The target is GSKIP domain-containing protein.

Target sequence: MAIVPPPIPTFAEDTNQLSQEYGSFLHRVTVDDSDANRLYIKTKENVTLTVEFSSKGWKVCKVEPDDAPLQVKALENEIYEMPEGFLMAASDEFKRLWHESLVMKLSNLTRFGSDDGEEENKALHTCI

Starting nanobody, numbered sequentially along the chain: EVQLVESGGGLVQPGGSLRLSCAASDYLSNFLIIGWYRQAPGKGREFVAAIFLDGFTEYADSVKGRFTISRDNSKNTVYLQMNSLRAEDTAVYYCAAIRRADQDAVYWGQGTQVTVSS

A model of the two together, with the target as the first chain:
Amino acid sequence: MAIVPPPIPTFAEDTNQLSQEYGSFLHRVTVDDSDANRLYIKTKENVTLTVEFSSKGWKVCKVEPDDAPLQVKALENEIYEMPEGFLMAASDEFKRLWHESLVMKLSNLTRFGSDDGEEENKALHTCI
Amino acid sequence: EVQLVESGGGLVQPGGSLRLSCAASDYLSNFLIIGWYRQAPGKGREFVAAIFLDGFTEYADSVKGRFTISRDNSKNTVYLQMNSLRAEDTAVYYCAAIRRADQDAVYWGQGTQVTVSS
């Protein structure tokens, strides 16, 4: 195995991005006090994932509690290129909310000339 | 700069079929969602179908059972198979996508015309 240099620093941006983009689909995201590359992610199902980000990707180091569903416990020691992979596998509520948010974002950013806009235009046609 | 290029539109009779293609200039794995929208003359754009990074698919109620979205990662292409076409499916169809790296922007294709007429 090649000696892997310690990856330093891009992970603050990666961990911040996870919290900013996905925090509302989760109960809690916490960065370890002494290791900025380690996170504790509590799903809305109250499962806690301990994950580490490195040049090899996201590793699921631990799933708690020990009696979490078998399919979620099976994530332990798996490595994912993208955090959505383990989040979707660990949390049905994350998957549902994330899918909904993407369709909404795509639809909301593309809405021009909506027929419902006629009702709003009628309400807004007072003076400017 | 990411480009999406639609193709496969045309004139077809009611009950006919068409397959649209959306070729991306980047790997499909770099997109969180790729979808199809359509715009009929004088109407706003409406959602048709989407495929997510994890392979999950979503459809508008008006097309469920008639349209199928799919992808070929090796060709960086997303497809919309349209069967049992109706006059109300007449529209310009657009491919749209959100990249993981730039989630505040939507990338659009130029559109392809689908005309369903007897």
């Amino acid at each position: 195995m090649a000696i892997v240099p310690p990856p330093i620093p891009t992970f603050a941006e990666d961990t911040n991005q996870l919290s900013q983009e996905y925090g509302s689909f989760l109960h809690r995201v916490t960065v370890d006090d002494s290791d900025a590359n380690r996170l504790y992610i509590k799903t809305k199902e109250n499962v806690t994932l301990t994950v580490e980000f490195s040049s090899k990707g996201w590793k699921v180091c631990k799933v708690e509690p020990d009696d979490a569903p078998l399919q979620v416990k099976a994530l332990e020691n798996e490595i994912y290129e993208m955090p959505e992979g383990f989040l979707m596998a660990a949390s049905d509520e994350f998957k549902r909310l994330w899918h909904e948010s993407l369709v909404m974002k795509l639809s909301n950013l593309t809405r021009f000339g909506s027929d419902d806009g006629e009702e709003e235009n009628k309400a807004l046609h007072t003076c400017i | 700069e990411v480009q999406l290029v639609e193709s496969g539109g045309g004139l077809v009779q009611p009950g006919g079929s068409l397959r649209l293609s959306c070729a991306a200039s980047d790997y499909l794995s770099n997109f969180l969602i790729i979808g199809w929208y359509r715009q009929a003359p004088g109407k706003g754009r409406e959602f048709v179908a989407a495929i997510f990074l994890d392979g999950f698919t979503e459809y508008a109620d008006s097309v469920k059972g008639r349209f199928t979205i799919s992808r070929d990662n090796s060709k960086n292409t997303v497809y919309l198979q349209m069967n049992s076409l109706r006059a109300e499916d007449t529209a310009v169809y657009y491919c749209a996508a959100i990249r993981r790296a730039d989630q505040d922007a939507v990338y659009w294709g130029q559109g392809t015309q689908v005309t369903v007429s007897s």

Every structure and binding effect described here is computed, and none is measured.

## Mutant 1: CDR3 positions 105 and 106

What do p.Ala105Arg and p.Val106Gly do to the starting nanobody?

Result: The modelled interaction gets stronger, making this the best design so far. The binder's Val106 packs against target Leu106 and Leu109, whereas glycine only grazes Leu109. Arg105 also brushes that leucine, where alanine has no steady contact. The pose shifts, bringing binder Ile98 onto Leu109 and taking binder Gln103 off target Glu21. Glycine may let the loop settle differently, but neither mutation can be credited alone.

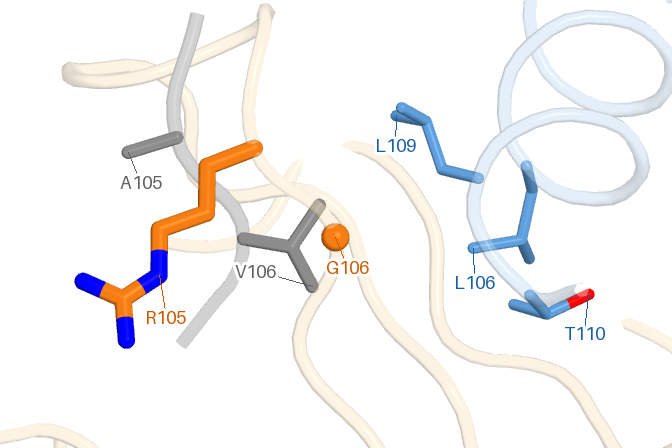
Mutations p.Val106Gly and p.Ala105Arg near target Leu106, Leu109 and Thr110, with old side chains gray, new ones orange and target residues blue. In every panel, a dashed line is a polar contact in that particular model; the text counts only contacts that most of the models share.

## Mutant 2: Positions 54 and 100

How does the design respond when p.Asp54Trp and p.Arg100Phe swap two charges for aromatic rings?

Result: The modelled interface deteriorates, so both are dropped. Trp54 keeps aspartate's contact with target Met88 and adds Trp98, but loses the hydrogen bond to His99. Phe100 still rests on target Met82, without arginine's salt bridge to Glu84. The shifted pose gains contacts elsewhere, which apparently cannot repay the lost polar pairings.

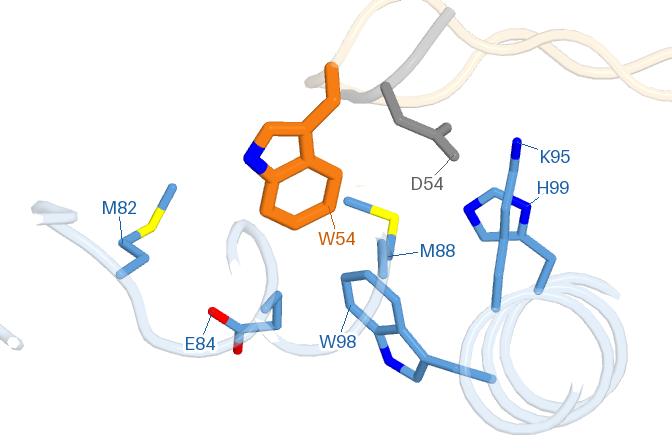
Mutation p.Asp54Trp with target Glu84, Met88, Trp98 and His99.

## Mutant 3: CDR3 positions 98 and 104

Do the conservative mutations p.Ile98Val and p.Asp104Glu matter?

Result: This mutant is expected to be a weaker binder and is set aside. Valine, one carbon smaller than isoleucine, holds on to target Lys105 and Leu106 but no longer reaches Leu109. Either acid at binder position 104 merely skims Leu109, so the lost hydrophobic packing is the likelier cause.

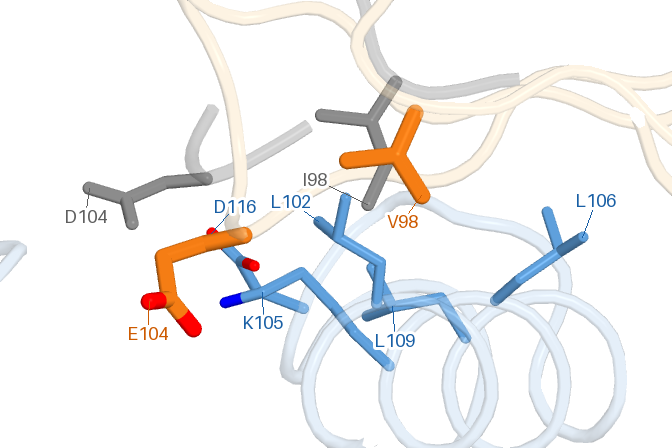
Mutations p.Ile98Val and p.Asp104Glu beside target Lys105, Leu106 and Leu109.

## Mutant 4: Tyrosine at 52

What comes of adding a hydroxyl in CDR2 with p.Phe52Tyr?

Result: The modelled interaction is about as strong as before, and Phe52 stays. Phenylalanine lies against His99, Leu102 and Val103 on a target helix. Tyrosine gives up Val103 but hydrogen-bonds to the backbone of His99, in what looks like an even trade.

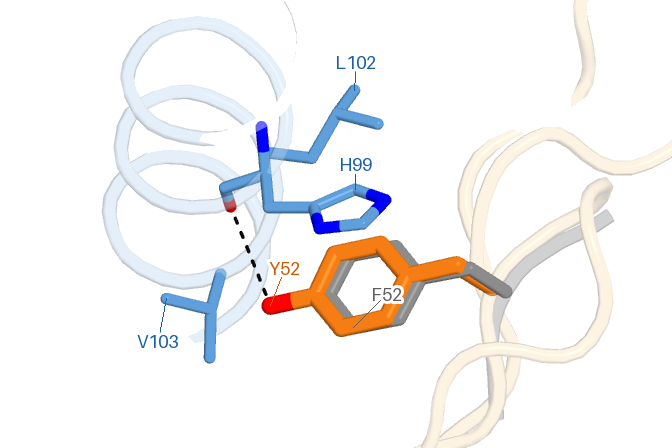
Mutation p.Phe52Tyr against target His99, Leu102 and Val103.

## Mutant 5: Proline at 52

And what if the same position takes p.Phe52Pro?

Result: By the model, the mutant is far less likely to bind, and it is discarded. Proline touches only target His99, losing Leu102 and Val103, and the pose moves. Its small ring probably cannot cover the surface that either aromatic residue does, and it may also distort the binder's backbone.

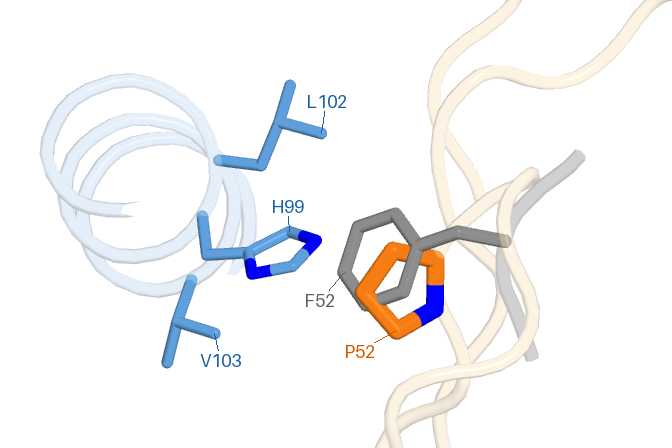
Mutation p.Phe52Pro facing target His99, Leu102 and Val103.

## Mutant 6: Positions 56 and 98

How does p.Phe56Leu fare together with p.Ile98Val?

Result: The modelled interaction gets weaker, and neither is kept. In CDR2, leucine packs on target His99 as phenylalanine does, while Val98 again falls short of target Leu109. Seeing the same loss with two different partner mutations casts suspicion on the valine, although it is not tested alone.

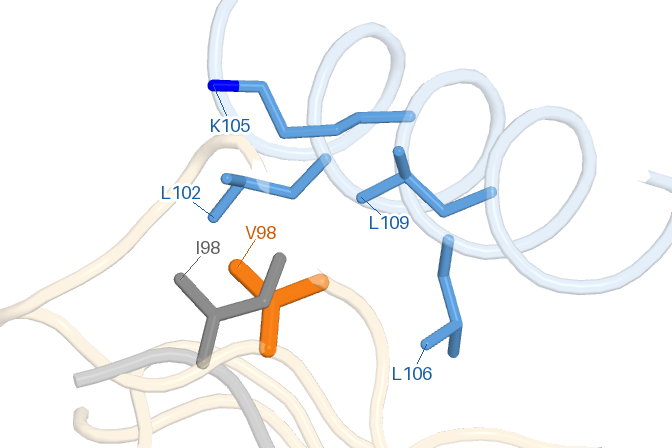
Mutation p.Ile98Val beside target Leu102, Lys105, Leu106 and Leu109.

## Mutant 7: Glycine at 56

What happens when p.Phe56Gly removes a side chain altogether?

Result: The modelled interface improves, and this becomes the best design so far. Phenylalanine's packing on target His99 dwindles to a faint touch, and the pose shifts. The contacts do not explain the gain. Glycine may allow a more comfortable CDR2 turn, or removing the ring may let the binder seat better.

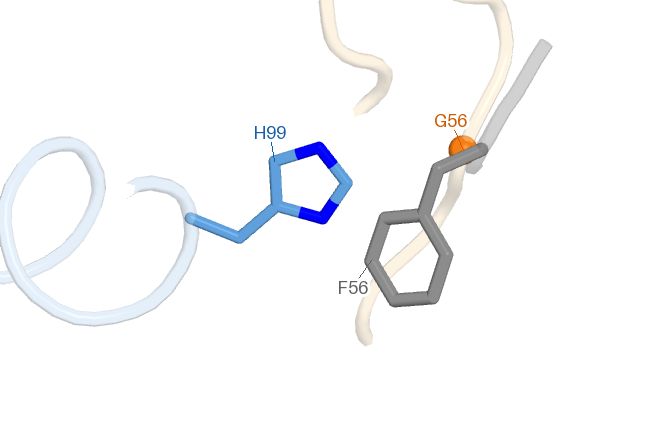
Mutation p.Phe56Gly next to target His99.

## Mutant 8: Positions 32 and 53

What is the effect of p.Leu32Phe in CDR1 with p.Leu53Ile in CDR2?

Result: A stronger binder is expected, and both join the best design so far. Phe32 retains leucine's contacts with target Trp98 and Leu102 and extends to Glu84. As the pose adjusts, Ile53 also settles on Trp98, where Leu53 has no lasting contact. Fuller hydrophobic coverage around this tryptophan plausibly helps, though the two contributions cannot be separated.

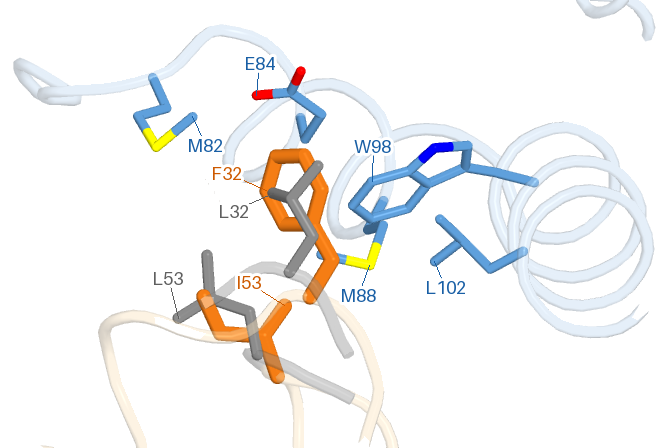
Mutations p.Leu32Phe and p.Leu53Ile around target Glu84, Trp98 and Leu102.

## Mutant 9: CDR2 positions 53 and 54

Where do p.Ile53Pro and p.Asp54Ser take the design?

Result: The modelled interface deteriorates sharply, so the pair is rejected. Proline loses isoleucine's hold on target Trp98, and serine stays on Met88 without aspartate's hydrogen bond to His99. In the altered pose, binder Arg100 also loses its salt bridge, which in the best design so far is with target Glu81. Hydrophobic and polar anchors go together, and either loss could matter.

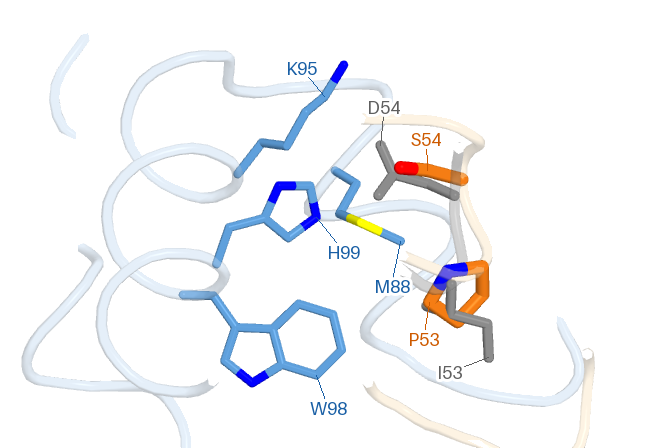
Mutations p.Asp54Ser and p.Ile53Pro near target Met88, Trp98 and His99.

## Mutant 10: Positions 33 and 100

How do two phenylalanines, p.Ile33Phe and p.Arg100Phe, affect the interface?

Result: The modelled interaction gets much weaker, and neither carries forward. Ile33 in CDR1 fits against target Leu102, Val103 and Leu106, but phenylalanine misses Val103. Binder Phe52 slips off that valine too, and framework Tyr37 loses its hydrogen bonds to target Ser107. Phe100 exchanges the Glu81 salt bridge for packing on target Met82. Both a poor fit at 33 and the missing charge may contribute.

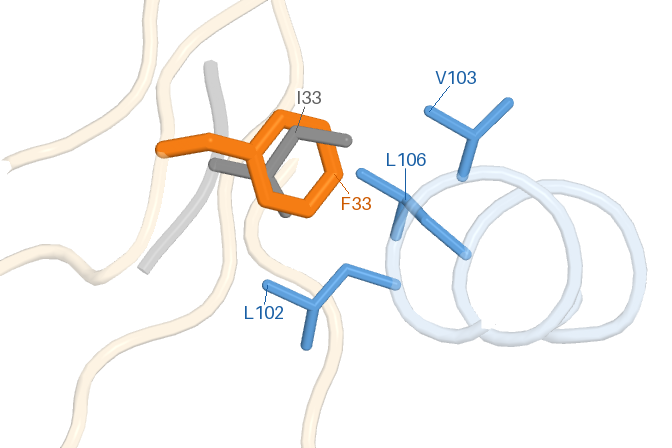
Mutation p.Ile33Phe against target Leu102, Val103 and Leu106.

## Mutant 11: Positions 33 and 104

What follows from combining p.Ile33Pro with p.Asp104Phe?

Result: Binding is far less likely, by the model, and both are abandoned. No reliable pose emerges, so the new contacts are unknown. Asp104 only brushes target Lys105 and Leu109, whereas Ile33 sits firmly on the hydrophobic face of the helix. That makes the proline the more natural suspect, without clearing the phenylalanine.

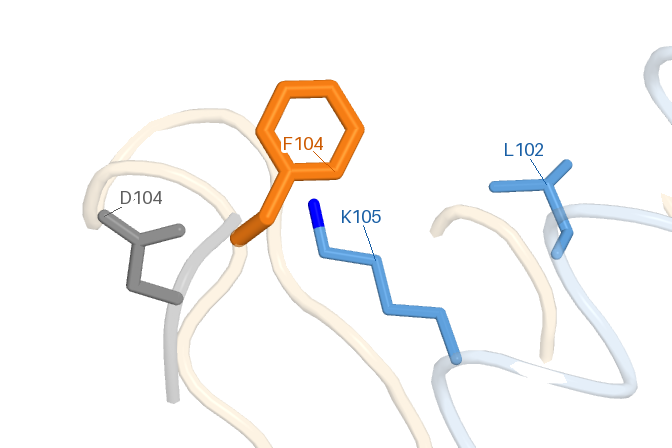
Mutation p.Asp104Phe near target Leu102 and Lys105, with the mutant laid onto the earlier design's pose.

## Mutant 12: Histidine at 33

What does p.Ile33His do on its own?

Result: The mutant is expected to be a much weaker binder, so Ile33 remains. Like phenylalanine, histidine keeps target Leu102 and Leu106 but loses Val103. Binder Tyr37 again forfeits its hydrogen bonds to target Ser107, and its packing there as well. One mutation is therefore enough to disturb a neighboring anchor. Shape seems important, since a polar ring and a nonpolar ring bring similar losses.

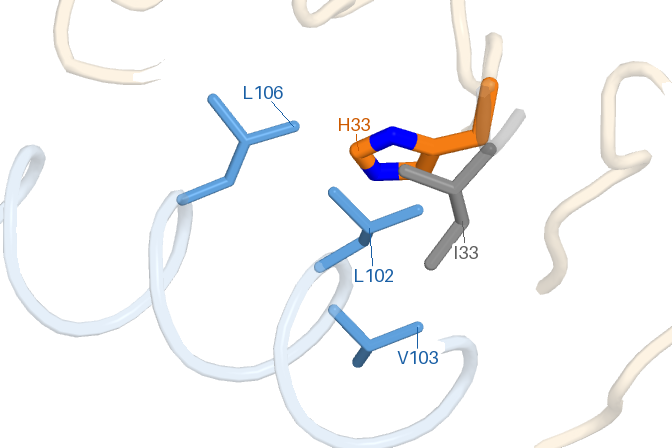
Mutation p.Ile33His against target Leu102, Val103 and Leu106.

## Mutant 13: Positions 52 and 105

How does the binder take to p.Phe52Arg and p.Arg105Met?

Result: The model makes binding much less likely, and the mutant is set aside. It yields no trustworthy pose to inspect. Arg105 only grazes target Leu109 and Ser114, while Phe52 covers His99, Leu102 and Val103. Placing a charge on that largely hydrophobic patch is probably costly, though the methionine may share the blame.

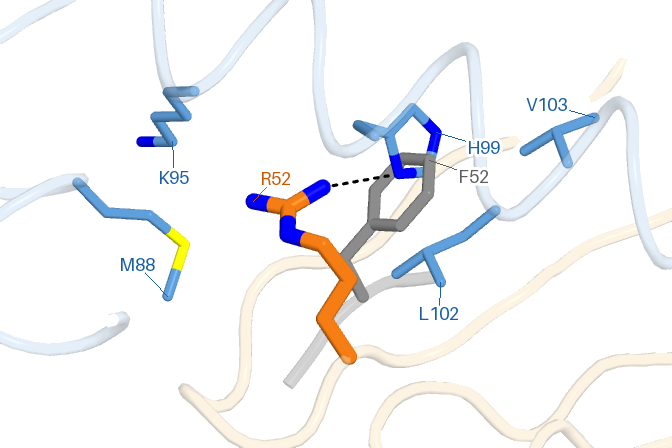
Mutation p.Phe52Arg near target Lys95, His99, Leu102 and Val103.

## Mutant 14: Positions 33 and 53

What changes with p.Ile33Met and p.Ile53Tyr?

Result: The modelled interaction weakens, and both isoleucines are retained. Flexible methionine preserves the contacts with target Leu102, Val103 and Leu106, but tyrosine leaves Trp98 and scarcely reaches Met88. The pose shifts, binder Phe32 comes off target Leu102, and binder Tyr37 loses its hydrogen bonds to target Ser107. New contacts, including a salt bridge from binder Asp54 to target Lys95, evidently fail to compensate.

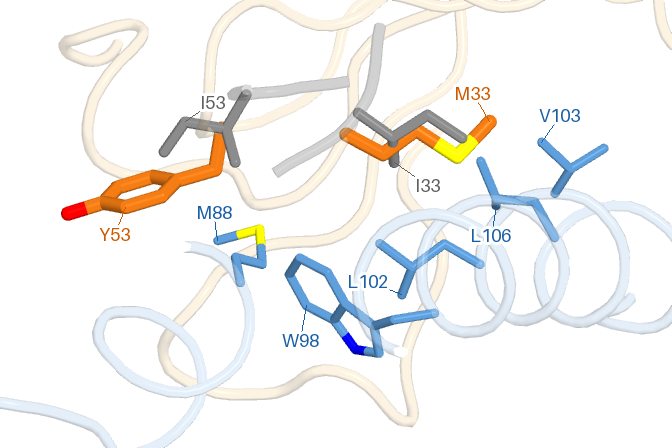
Mutations p.Ile33Met and p.Ile53Tyr with target Met88, Trp98, Leu102, Val103 and Leu106.

## Mutant 15: Serine at 106

Does a small CDR3 side chain, from p.Gly106Ser, make a difference?

Result: The modelled interface is essentially unchanged in quality, and Gly106 stays. Serine packs against target Leu109, which glycine only skims. A small polar group probably gains little from touching a leucine.

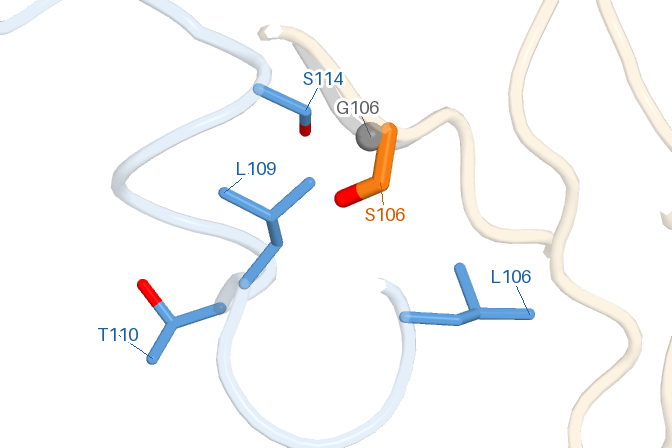
Mutation p.Gly106Ser near target Leu106, Leu109, Thr110 and Ser114.

## Mutant 16: Aspartate at 32, histidine at 54

How do p.Phe32Asp and p.Asp54His play out?

Result: A far weaker binder is expected, so neither is adopted. Asp32 keeps target Leu102 but loses Trp98 and puts a negative charge beside Glu84, where repulsion is likely. His54 packs on target Glu84, Met88 and Trp98, without aspartate's hydrogen bond to His99. As the pose moves, binder Ile53 leaves Trp98 and binder Arg100 switches from Glu81 to Glu84.

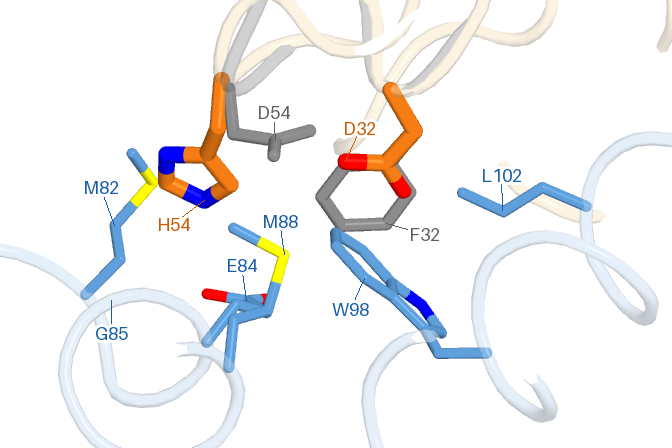
Mutations p.Asp54His and p.Phe32Asp near target Glu84, Met88, Trp98 and Leu102, with the old binder laid onto the new pose.

## Mutant 17: Isoleucine at 32, serine at 54

What about p.Phe32Ile alongside p.Asp54Ser?

Result: The modelled interface deteriorates greatly, and the pair is dropped. Isoleucine holds only target Leu102, giving up Glu84 and Trp98. This time Ser54 preserves both the Met88 contact and the His99 hydrogen bond, which points toward position 32, though not conclusively. The shifted pose also breaks the salt bridge from binder Arg100 to target Glu81 and the backbone hydrogen bond between binder Gln103 and target Lys105, despite new contacts with Lys105 and Thr110.

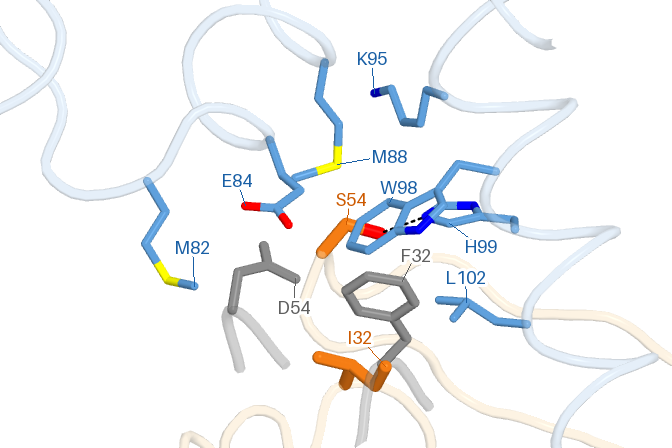
Mutations p.Phe32Ile and p.Asp54Ser with target Glu84, Met88, Trp98, His99 and Leu102.

## What the target wants

The best design overall is mutant 8, carrying p.Leu32Phe, p.Leu53Ile, p.Phe56Gly, p.Ala105Arg and p.Val106Gly. It is expected to be a much stronger binder than the starting nanobody, and its interface is predicted with confidence.

Final sequence: EVQLVESGGGLVQPGGSLRLSCAASDYLSNFFIIGWYRQAPGKGREFVAAIFIDGGTEYADSVKGRFTISRDNSKNTVYLQMNSLRAEDTAVYYCAAIRRADQDRGYWGQGTQVTVSS

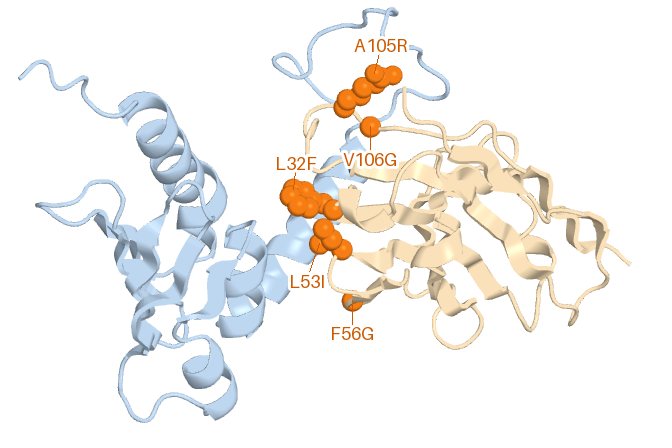
The whole final complex, with the target pale blue, the binder pale orange and side chains that differ from the start as orange spheres.

The predictions favor close hydrophobic coverage of the target's helical face from Trp98 to Leu106. On the binder, that means Phe32 and Ile53 over Trp98, branched Ile33 against Leu102, Val103 and Leu106, and phenylalanine or tyrosine at 52 over His99 and Leu102. Isoleucine at 98 adds the reach to target Leu109 that valine lacks.

Around this core, the favored design keeps polar links from binder Tyr37 to target Ser107, Asp54 to His99, Arg100 to Glu81 and Gln103 to Lys105, though none is tested in isolation. Glycine suits binder position 56, and either glycine or serine suits 106.

The clearest things to avoid are histidine at binder position 33 and proline at 52. Paired mutations also argue against other rings at 33, a charge at 52, proline or tyrosine at 53, an acid beside target Glu84, and trading the charges at 54 and 100 for aromatic bulk. In these predictions, an added contact is worth little if it displaces the existing anchors.